# Fitting a minibinder to ABC-three component system middle component 2

Let's begin with a tryptophan. It sits on a helix of our target, ABC-three component system middle component 2 from Bacillales, and offers a binder both a broad aromatic face and a hydrogen-bond donor.

Here is the target: MNNFPIFNTPLELGLRCLYLLKVSYPSKCSLDRLILLDYLTIYTKDSKVSCDSLHPEYPLRTIELYGRRETIKKGILLMASRGLITIDCGESGFSYSANFDTDWFLESFSNKYSKKLLEKAALIEASFRELSDIELEEFVDTNIKSWGKEYTNFFPYKDGVL

And here is our starting minibinder, 73 residues long: MKYDLSLLKTKNDGIKLAEFLIDYGEKNGFDEDLIISAKSIKKVASENSDKAIPAIILMLEIFFEELEAWENQ

In silico complex, binder last:
Amino acid sequence: MNNFPIFNTPLELGLRCLYLLKVSYPSKCSLDRLILLDYLTIYTKDSKVSCDSLHPEYPLRTIELYGRRETIKKGILLMASRGLITIDCGESGFSYSANFDTDWFLESFSNKYSKKLLEKAALIEASFRELSDIELEEFVDTNIKSWGKEYTNFFPYKDGVL
Amino acid sequence: MKYDLSLLKTKNDGIKLAEFLIDYGEKNGFDEDLIISAKSIKKVASENSDKAIPAIILMLEIFFEELEAWENQ
């Protein structure tokens, strides 16, 4: 029996990436940056974090964050196939951006979840906008080890508010 | 999905389907957010050219996933 249904289909991850790209526009995001921002966005949602993670001696790694890399990539490609993500092929690989059609598409979703997701994505992007991809990865990697004690300081959530 | 969305070729196809979903949903007590979503799909289909059909199909796929989730509550 599955006790934790997985809500990370390519469609769901693609939609979250659309919100991140919308708030990042006109900046382009690498896949790695999107993985990290998506994790941070989910972490600030009032969703449960696994409390069974008695961390082994190893830090919870960006490796675990990248475990959904293929599913996120499928989500991005799905959205691109529908004209909602622009793919740029550069010297350092692929980067992704929103475009004009991203805006009207996302505006069509006016339910409470969509509005909350847009607000959280905007907060996360603004909070980390000034960090490079490498700086963001280092920040997340460092903070995963001590996440429990820095949880409230990392974002303006307080224990009991989330 | 029960509906064959590959048959949506023009914006009028999208508008007609969205109108059906609104009418059916109101008669069958769909969640308010689902009705709003169907109305948004109709609006988008009306305001855009046939080039938007791939994105409108995605909106419909999302609608049907949300409808299925709501029905299984």

Every structure and binding outcome here is computed, and would need checking by experiment.

That tryptophan is Trp104, and the binder's Val44, Ala52 and Ala55 gather around it. Along binder helix 3, Leu58, Met59 and Ile62 cover a hydrophobic patch that includes target Phe105, while Glu61 forms a salt bridge with target Arg82. From binder helix 2, Ser40 and Asp33 reach target Ser108 and Asn111, at either end of a short loop.

## Around Trp104 and along the two binder helices

Take A55Y, on helix 3. This mutant ranks far worse than the starting design. Ala55 rests its methyl group against target Trp104, and with tyrosine there the model finds no reliable pose. The ring may be too bulky for this arrangement of the two proteins.

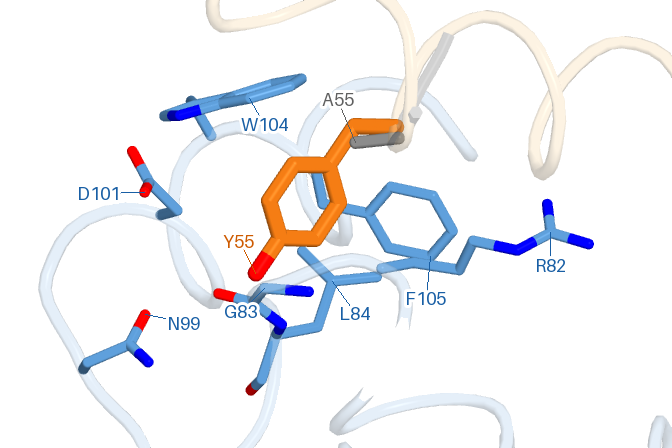
A55Y is overlaid on the earlier pose near target Arg82, Trp104 and Phe105, with the old side chain gray, the new one orange and target residues blue. Only one of the repeated predictions is pictured each time, with dashes for its possible hydrogen bonds; the text counts only contacts that most of the models share.

With S40E and A52G together, the binder is much less likely to bind, by the model. Ser40 hydrogen-bonds to the backbone of target Ser108, and Ala52 leans on target Trp104; the mutant cannot be placed with confidence. Glutamate may be too long, or glycine may loosen helix 3. We can't separate the two.

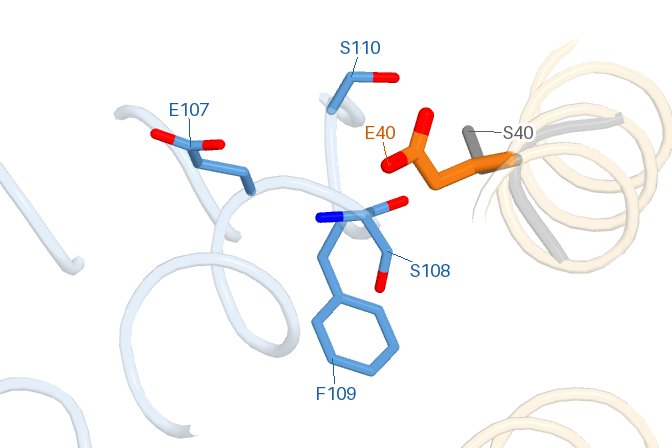
S40E is laid onto the earlier pose beside target Ser108, Phe109 and Ser110.

The pair D33Y and E65P underperforms badly in silico. In the starting design, Asp33 lies against target Asn111 and Glu65 just grazes target Leu11. The mutant gives us no trustworthy complex to inspect. Proline could disrupt helix 3, though the large ring on helix 2 may also contribute.

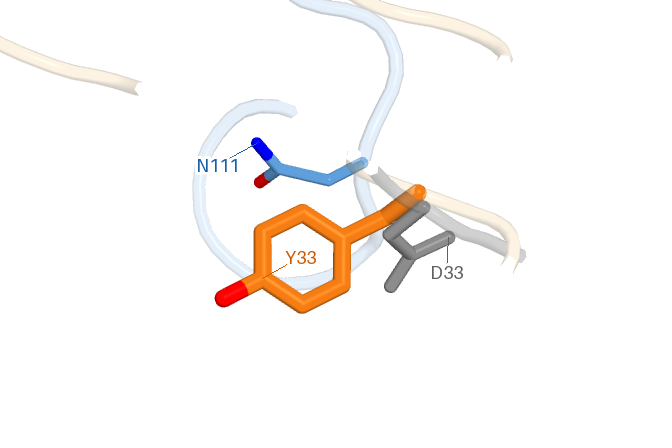
D33Y is superimposed on the earlier pose next to target Asn111.

Now A52S with I57M, which is predicted to boost binding. Locally, little changes: serine meets target Trp104 as alanine does, and methionine, like isoleucine, only brushes target Arg82. Nearby, binder Asn48 gains a hydrogen bond to Trp104, and both Asn48 and Met59 settle against its ring, while Ile62 loses target Leu15. A closer fit around the tryptophan may explain the gain, but neither mutation can take sole credit. We carry both forward as the current lead.

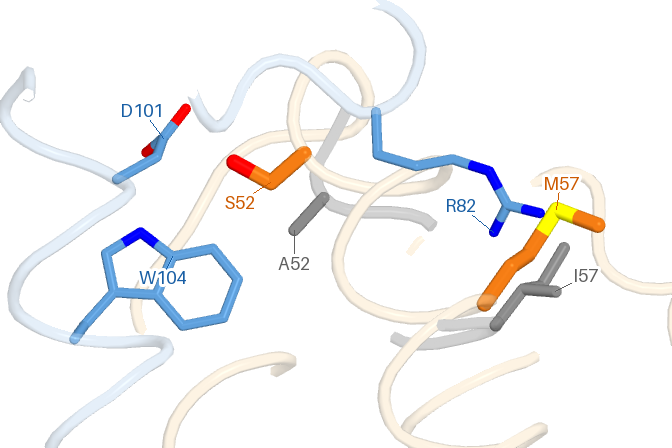
A52S and I57M appear with target Arg82, Asp101 and Trp104.

P54E plus M59G ranks far below that lead. Pro54 contacts target Arg82, with a backbone hydrogen bond, and Met59 spans target Trp104 and Phe105. No dependable pose emerges for the mutant. Glycine strips away a hydrophobic side chain, a plausible cost, but losing the rigid proline could matter too.

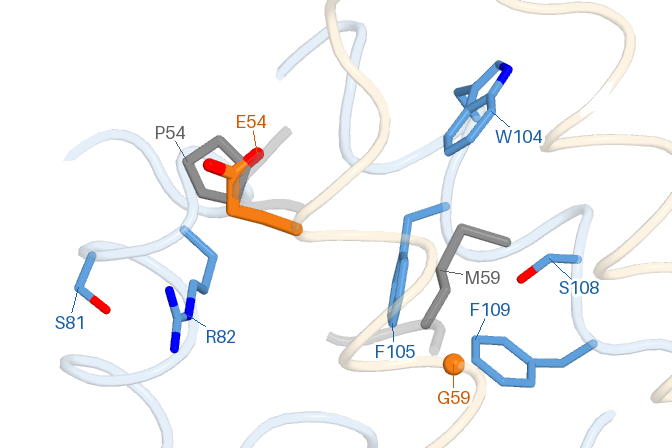
M59G and P54E are shown with target Arg82, Trp104, Phe105 and Phe109.

Combining A55L and L58Y is predicted to diminish binding sharply. In the current lead, Ala55 touches target Leu84 and Trp104 and shares a backbone-to-backbone hydrogen bond with Arg82. Binder Leu58 nestles among target Met79, Arg82 and Phe105. Enlarging both may overcrowd this face of helix 3, and the mutant's placement is uncertain.

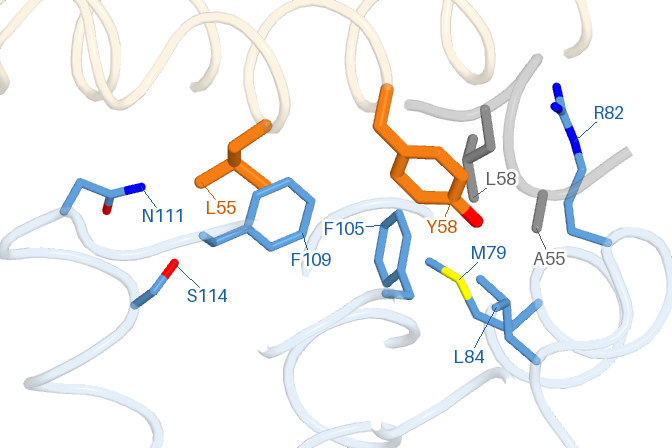
L58Y and A55L are drawn among target Met79, Arg82, Leu84 and Phe105.

A55F alone makes a much poorer predicted binder. Phenylalanine replaces the methyl group beside target Leu84 and Trp104, and no convincing complex results. As with tyrosine, the likely trouble is room: the binder, as it sits at this stage, seems unable to accommodate a ring here.

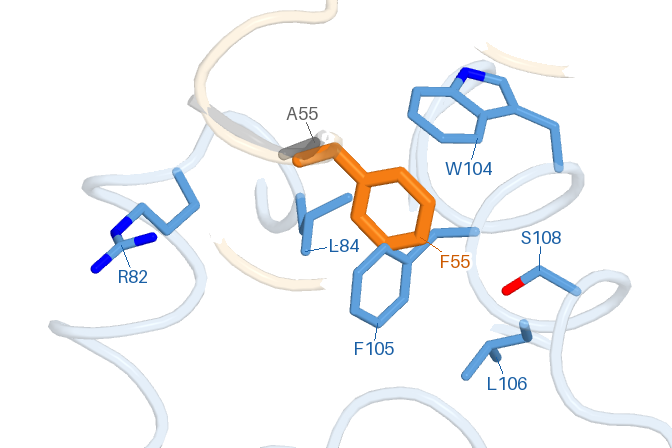
A55F is overlaid on the earlier pose near target Leu84, Trp104 and Phe105.

## The Ser110 loop and its aromatic neighbours

S40D, on helix 2, outperforms the current lead by a wide margin in silico. Ser40 makes only glancing contact with target Ser108 in that lead. Aspartate lies against target Ser108, Phe109 and Ser110, and hydrogen-bonds to both the backbone and side chain of Ser110. A short carboxylate suits a loop that offers amide and hydroxyl donors close together.

The pose shifts as well. Binder Asp33 picks up target Asn111 and Lys112, including a hydrogen bond to the Lys112 backbone, while binder Asn48 and Ser52 lose their hold on Trp104. The grip on the loop apparently outweighs that loss. S40D joins A52S and I57M in the current lead.

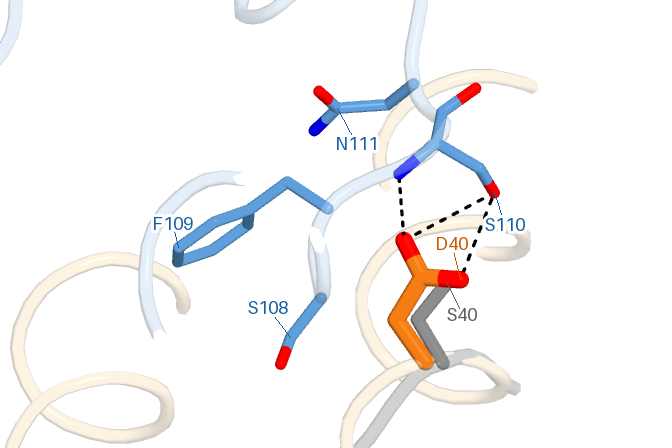
S40D is shown with target Ser108, Phe109, Ser110 and Asn111, the old binder laid onto the new pose.

Next comes M59L, and the model makes it far less likely to bind. Met59 now lies against target Phe105 and Phe109, whereas leucine yields no reliable pose. Both side chains are hydrophobic and similar in size, so shape is the probable issue. Flexible, unbranched methionine may follow those rings in a way leucine cannot.

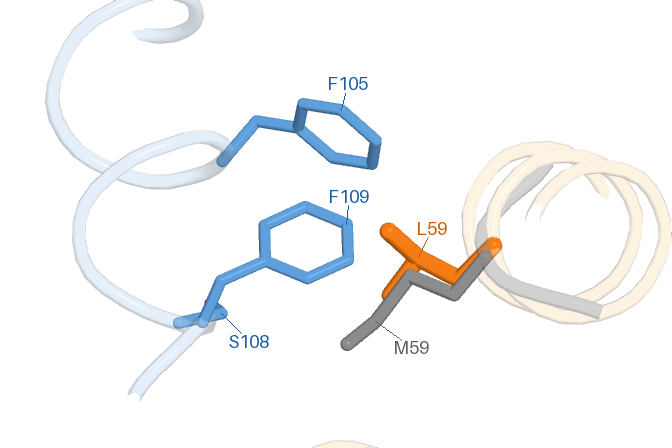
M59L is set onto the earlier pose beside target Phe105, Ser108 and Phe109.

A55Y, made this time in the current lead, ranks about level with it. Tyrosine keeps alanine's contacts with target Trp104 and Phe105, adds Leu84 and hydrogen-bonds to the Arg82 backbone. Remember how costly this mutation is in the starting design. Perhaps the shifted pose makes room, or the anchored loop helps the binder tolerate the ring.

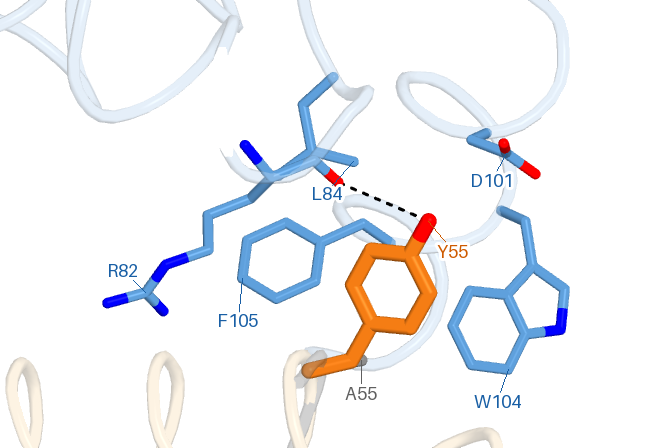
A55Y is seen among target Arg82, Leu84, Trp104 and Phe105.

V44F leaves predicted binding essentially unchanged. On helix 2, valine touches target Trp104, and phenylalanine reaches Ser108 too. Binder Asn48 and Ser52 regain the tryptophan, but Ile36 loses target Ser110 and Glu66 loses target Tyr113. The gains and losses may cancel, and we keep valine.

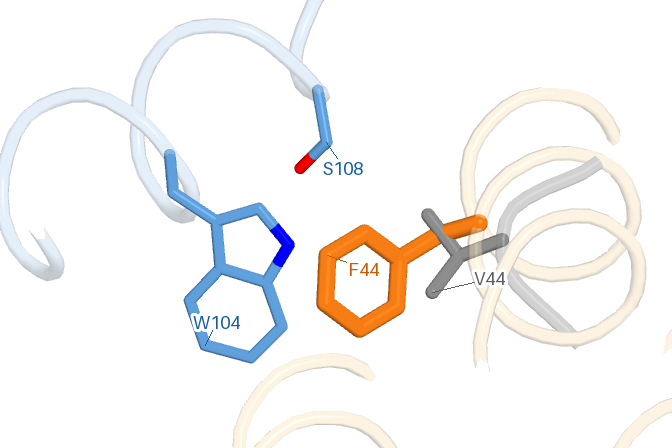
V44F appears beside target Trp104 and Ser108.

Pair I53L with A55Y, and the mutant performs much like the current lead in silico. Neither residue at position 53 makes steady contact with the target. Tyr55 again adds target Leu84 to alanine's contacts, and now hydrogen-bonds to target Asp101, which also forms a salt bridge with binder Lys51. However, binder Val44, Ile62 and Glu66 lose target Trp104, Phe105 and Tyr113, respectively. It looks like another even trade, and neither mutation is kept.

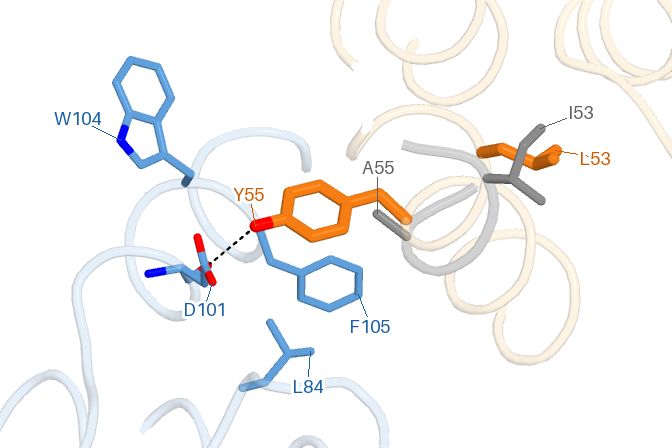
A55Y and I53L are pictured with target Leu84, Asp101, Trp104 and Phe105.

## Helix 3, from Leu58 to Glu65

L58P is a poorer predicted binder than the current lead. Proline retains leucine's contacts with target Arg82 and Phe105 but no longer reaches Met79. At target Trp104, binder Lys51 comes in as Val44 drops away. Shorter reach and strain in helix 3 are both reasonable explanations.

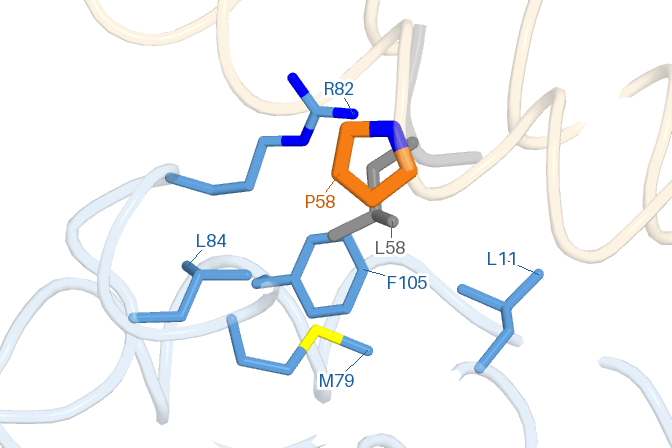
L58P is shown near target Met79, Arg82 and Phe105.

The mutant carrying M59W and E65F ranks far worse. Tryptophan still meets target Phe105 and Phe109, as methionine does. Glu65 hydrogen-bonds to target Thr9 and touches Leu11; phenylalanine gives up that bond and lies against target Leu11 and Glu12. Elsewhere, binder Ser37 gains a hydrogen bond to target Asn111, but Asp40 fits less closely against target Ser110 and Glu66 loses target Tyr113. Either ring could be disturbing the fit.

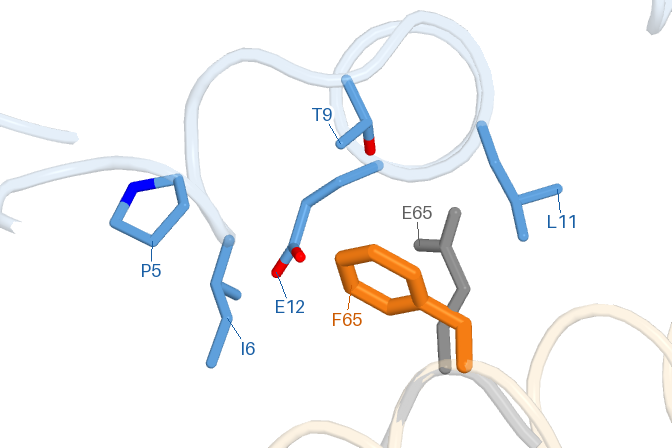
E65F is drawn with target Thr9, Leu11 and Glu12.

N48R together with E65R is predicted to diminish binding. Arg65 replaces the like-charge encounter between binder Glu65 and target Glu12 with a salt bridge, and Arg48, in a binder loop, engages target Trp104 more fully than asparagine. Yet the hydrogen bond to target Thr9 goes, as do binder Asp33's bonds to the backbone of target Lys112 and Tyr113. Those losses may outweigh the attractive new charge pair.

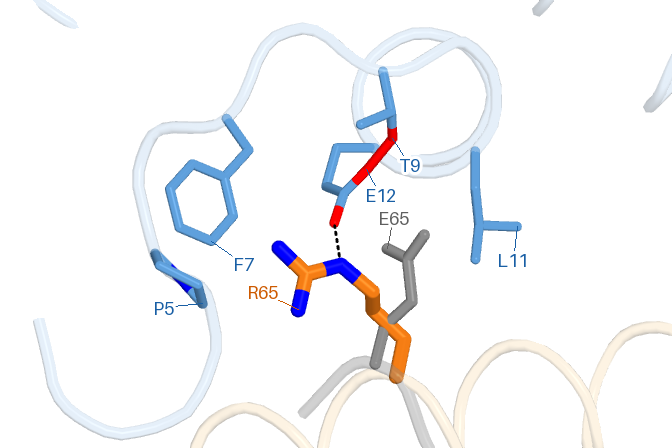
E65R appears alongside target Thr9, Leu11 and Glu12.

With V44F and E65Q, the binder is about as likely to bind as the current lead, by the model. Phe44 again touches target Trp104 and Ser108. Glutamine preserves the hydrogen bond to target Thr9, adds contact with Phe7 and removes the negative charge near Glu12. That suggests the repulsion costs little, and the lead stays as it is.

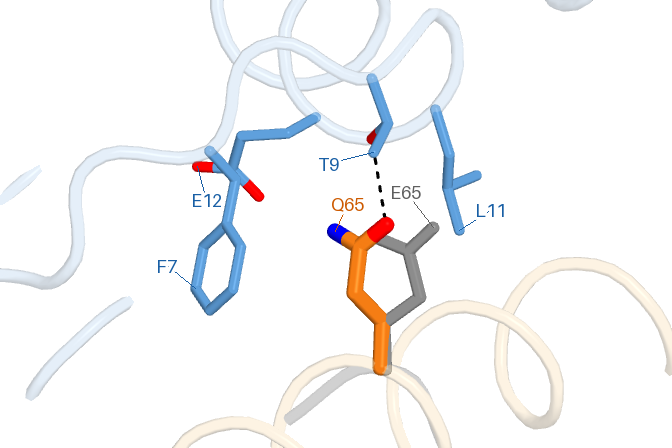
E65Q is shown among target Phe7, Thr9, Leu11 and Glu12.

## Helix 2 and the edges of the site

D40V with N48G underperforms severely in silico. Valine's side chain cannot make Asp40's hydrogen bonds to target Ser110, and the model settles on no credible pose. Since Asn48 only skims target Trp104, the lost aspartate is the likelier cause, although glycine could also loosen the binder's loop.

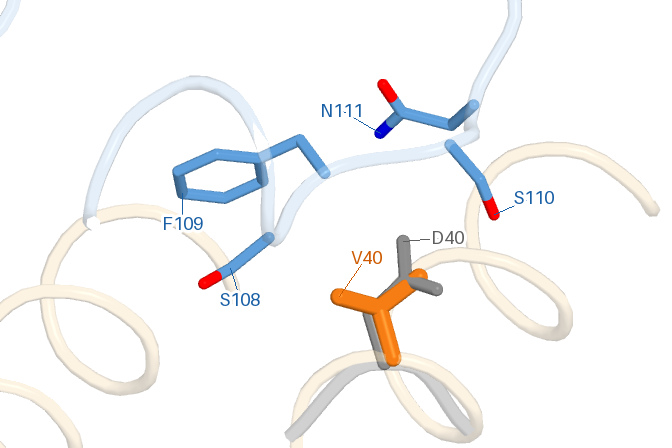
D40V is overlaid on the earlier pose by target Ser108, Phe109, Ser110 and Asn111.

D33H and E65K together give a much poorer predicted binder. Asp33 lies against target Asn111 and Lys112 and hydrogen-bonds to the backbone of Lys112 and Tyr113, while histidine makes no lasting contact. Lys65 touches target Phe7 in place of Thr9 and Leu11. Hydrogen bonds vanish on both binder helices, and either loss may matter.

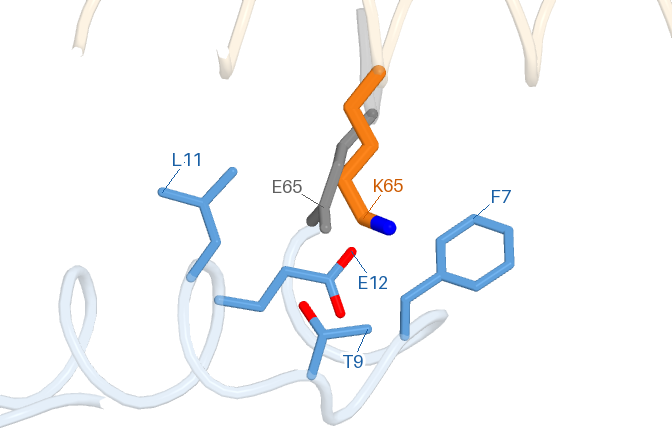
E65K is pictured with target Phe7, Thr9, Leu11 and Glu12.

F30W ranks about the same as the current lead. This position is in a binder loop, where neither ring keeps up any contact with the target. Binder Glu66 loses target Tyr113, evidently at little cost, and we keep phenylalanine.

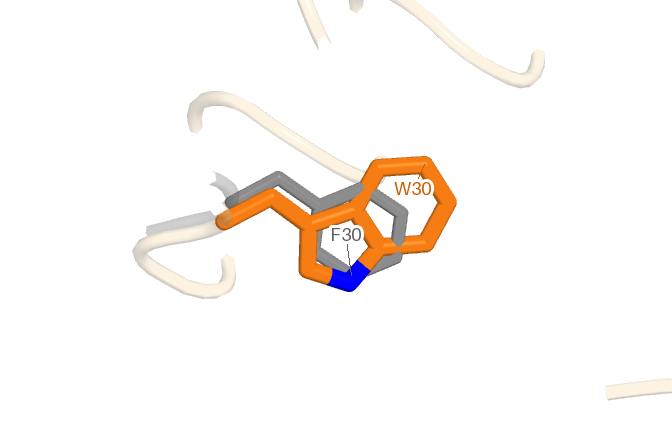
F30W is shown with no target residue close enough to draw.

## What the target asks of a binder

The best design in the series carries S40D, A52S and I57M. It ranks far above the start, and its interface is predicted with confidence.

Here is its sequence: MKYDLSLLKTKNDGIKLAEFLIDYGEKNGFDEDLIISAKDIKKVASENSDKSIPAIMLMLEIFFEELEAWENQ

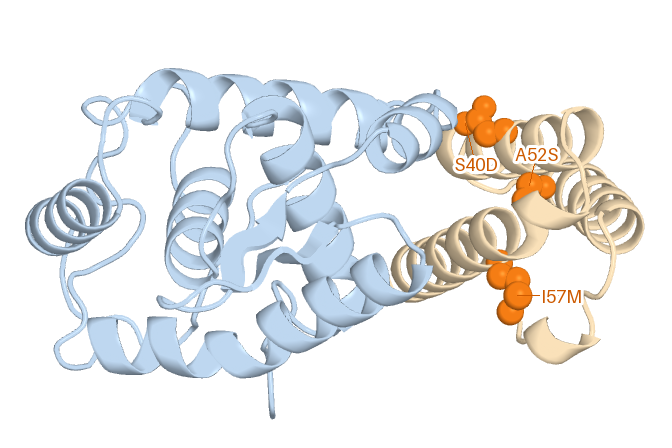
The whole final complex shows the target in pale blue and the binder in pale orange, with the side chains changed by S40D, A52S and I57M as orange spheres.

So what do the predictions favor? On binder helix 2, they favor short hydrogen-bond acceptors: Asp40 at target Ser110, and Asp33 at the backbone of target Lys112 and Tyr113. The case for Asp40 is strongest, because a single mutation isolates it. Binder Ile36 and Val44 add nonpolar contact alongside.

On helix 3, they favor hydrophobic side chains of a particular shape, with Leu58 reaching target Met79 and flexible Met59 against target Phe105 and Phe109. Binder Ile62 extends that surface and Glu61 pairs with target Arg82, though neither is varied here. At position 65, glutamate or glutamine keeps the hydrogen bond to target Thr9. Ser52 and Met57 are supported only as a pair.

Around our tryptophan, binder Ala55 and Val44 are enough. Rings there bring no predicted gain, and at position 55 a ring is tolerated only with Asp40 present. The predictions argue against proline in the body of helix 3, against replacing Met59, and against giving up the hydrogen bonds at the target's loop for extra contacts elsewhere.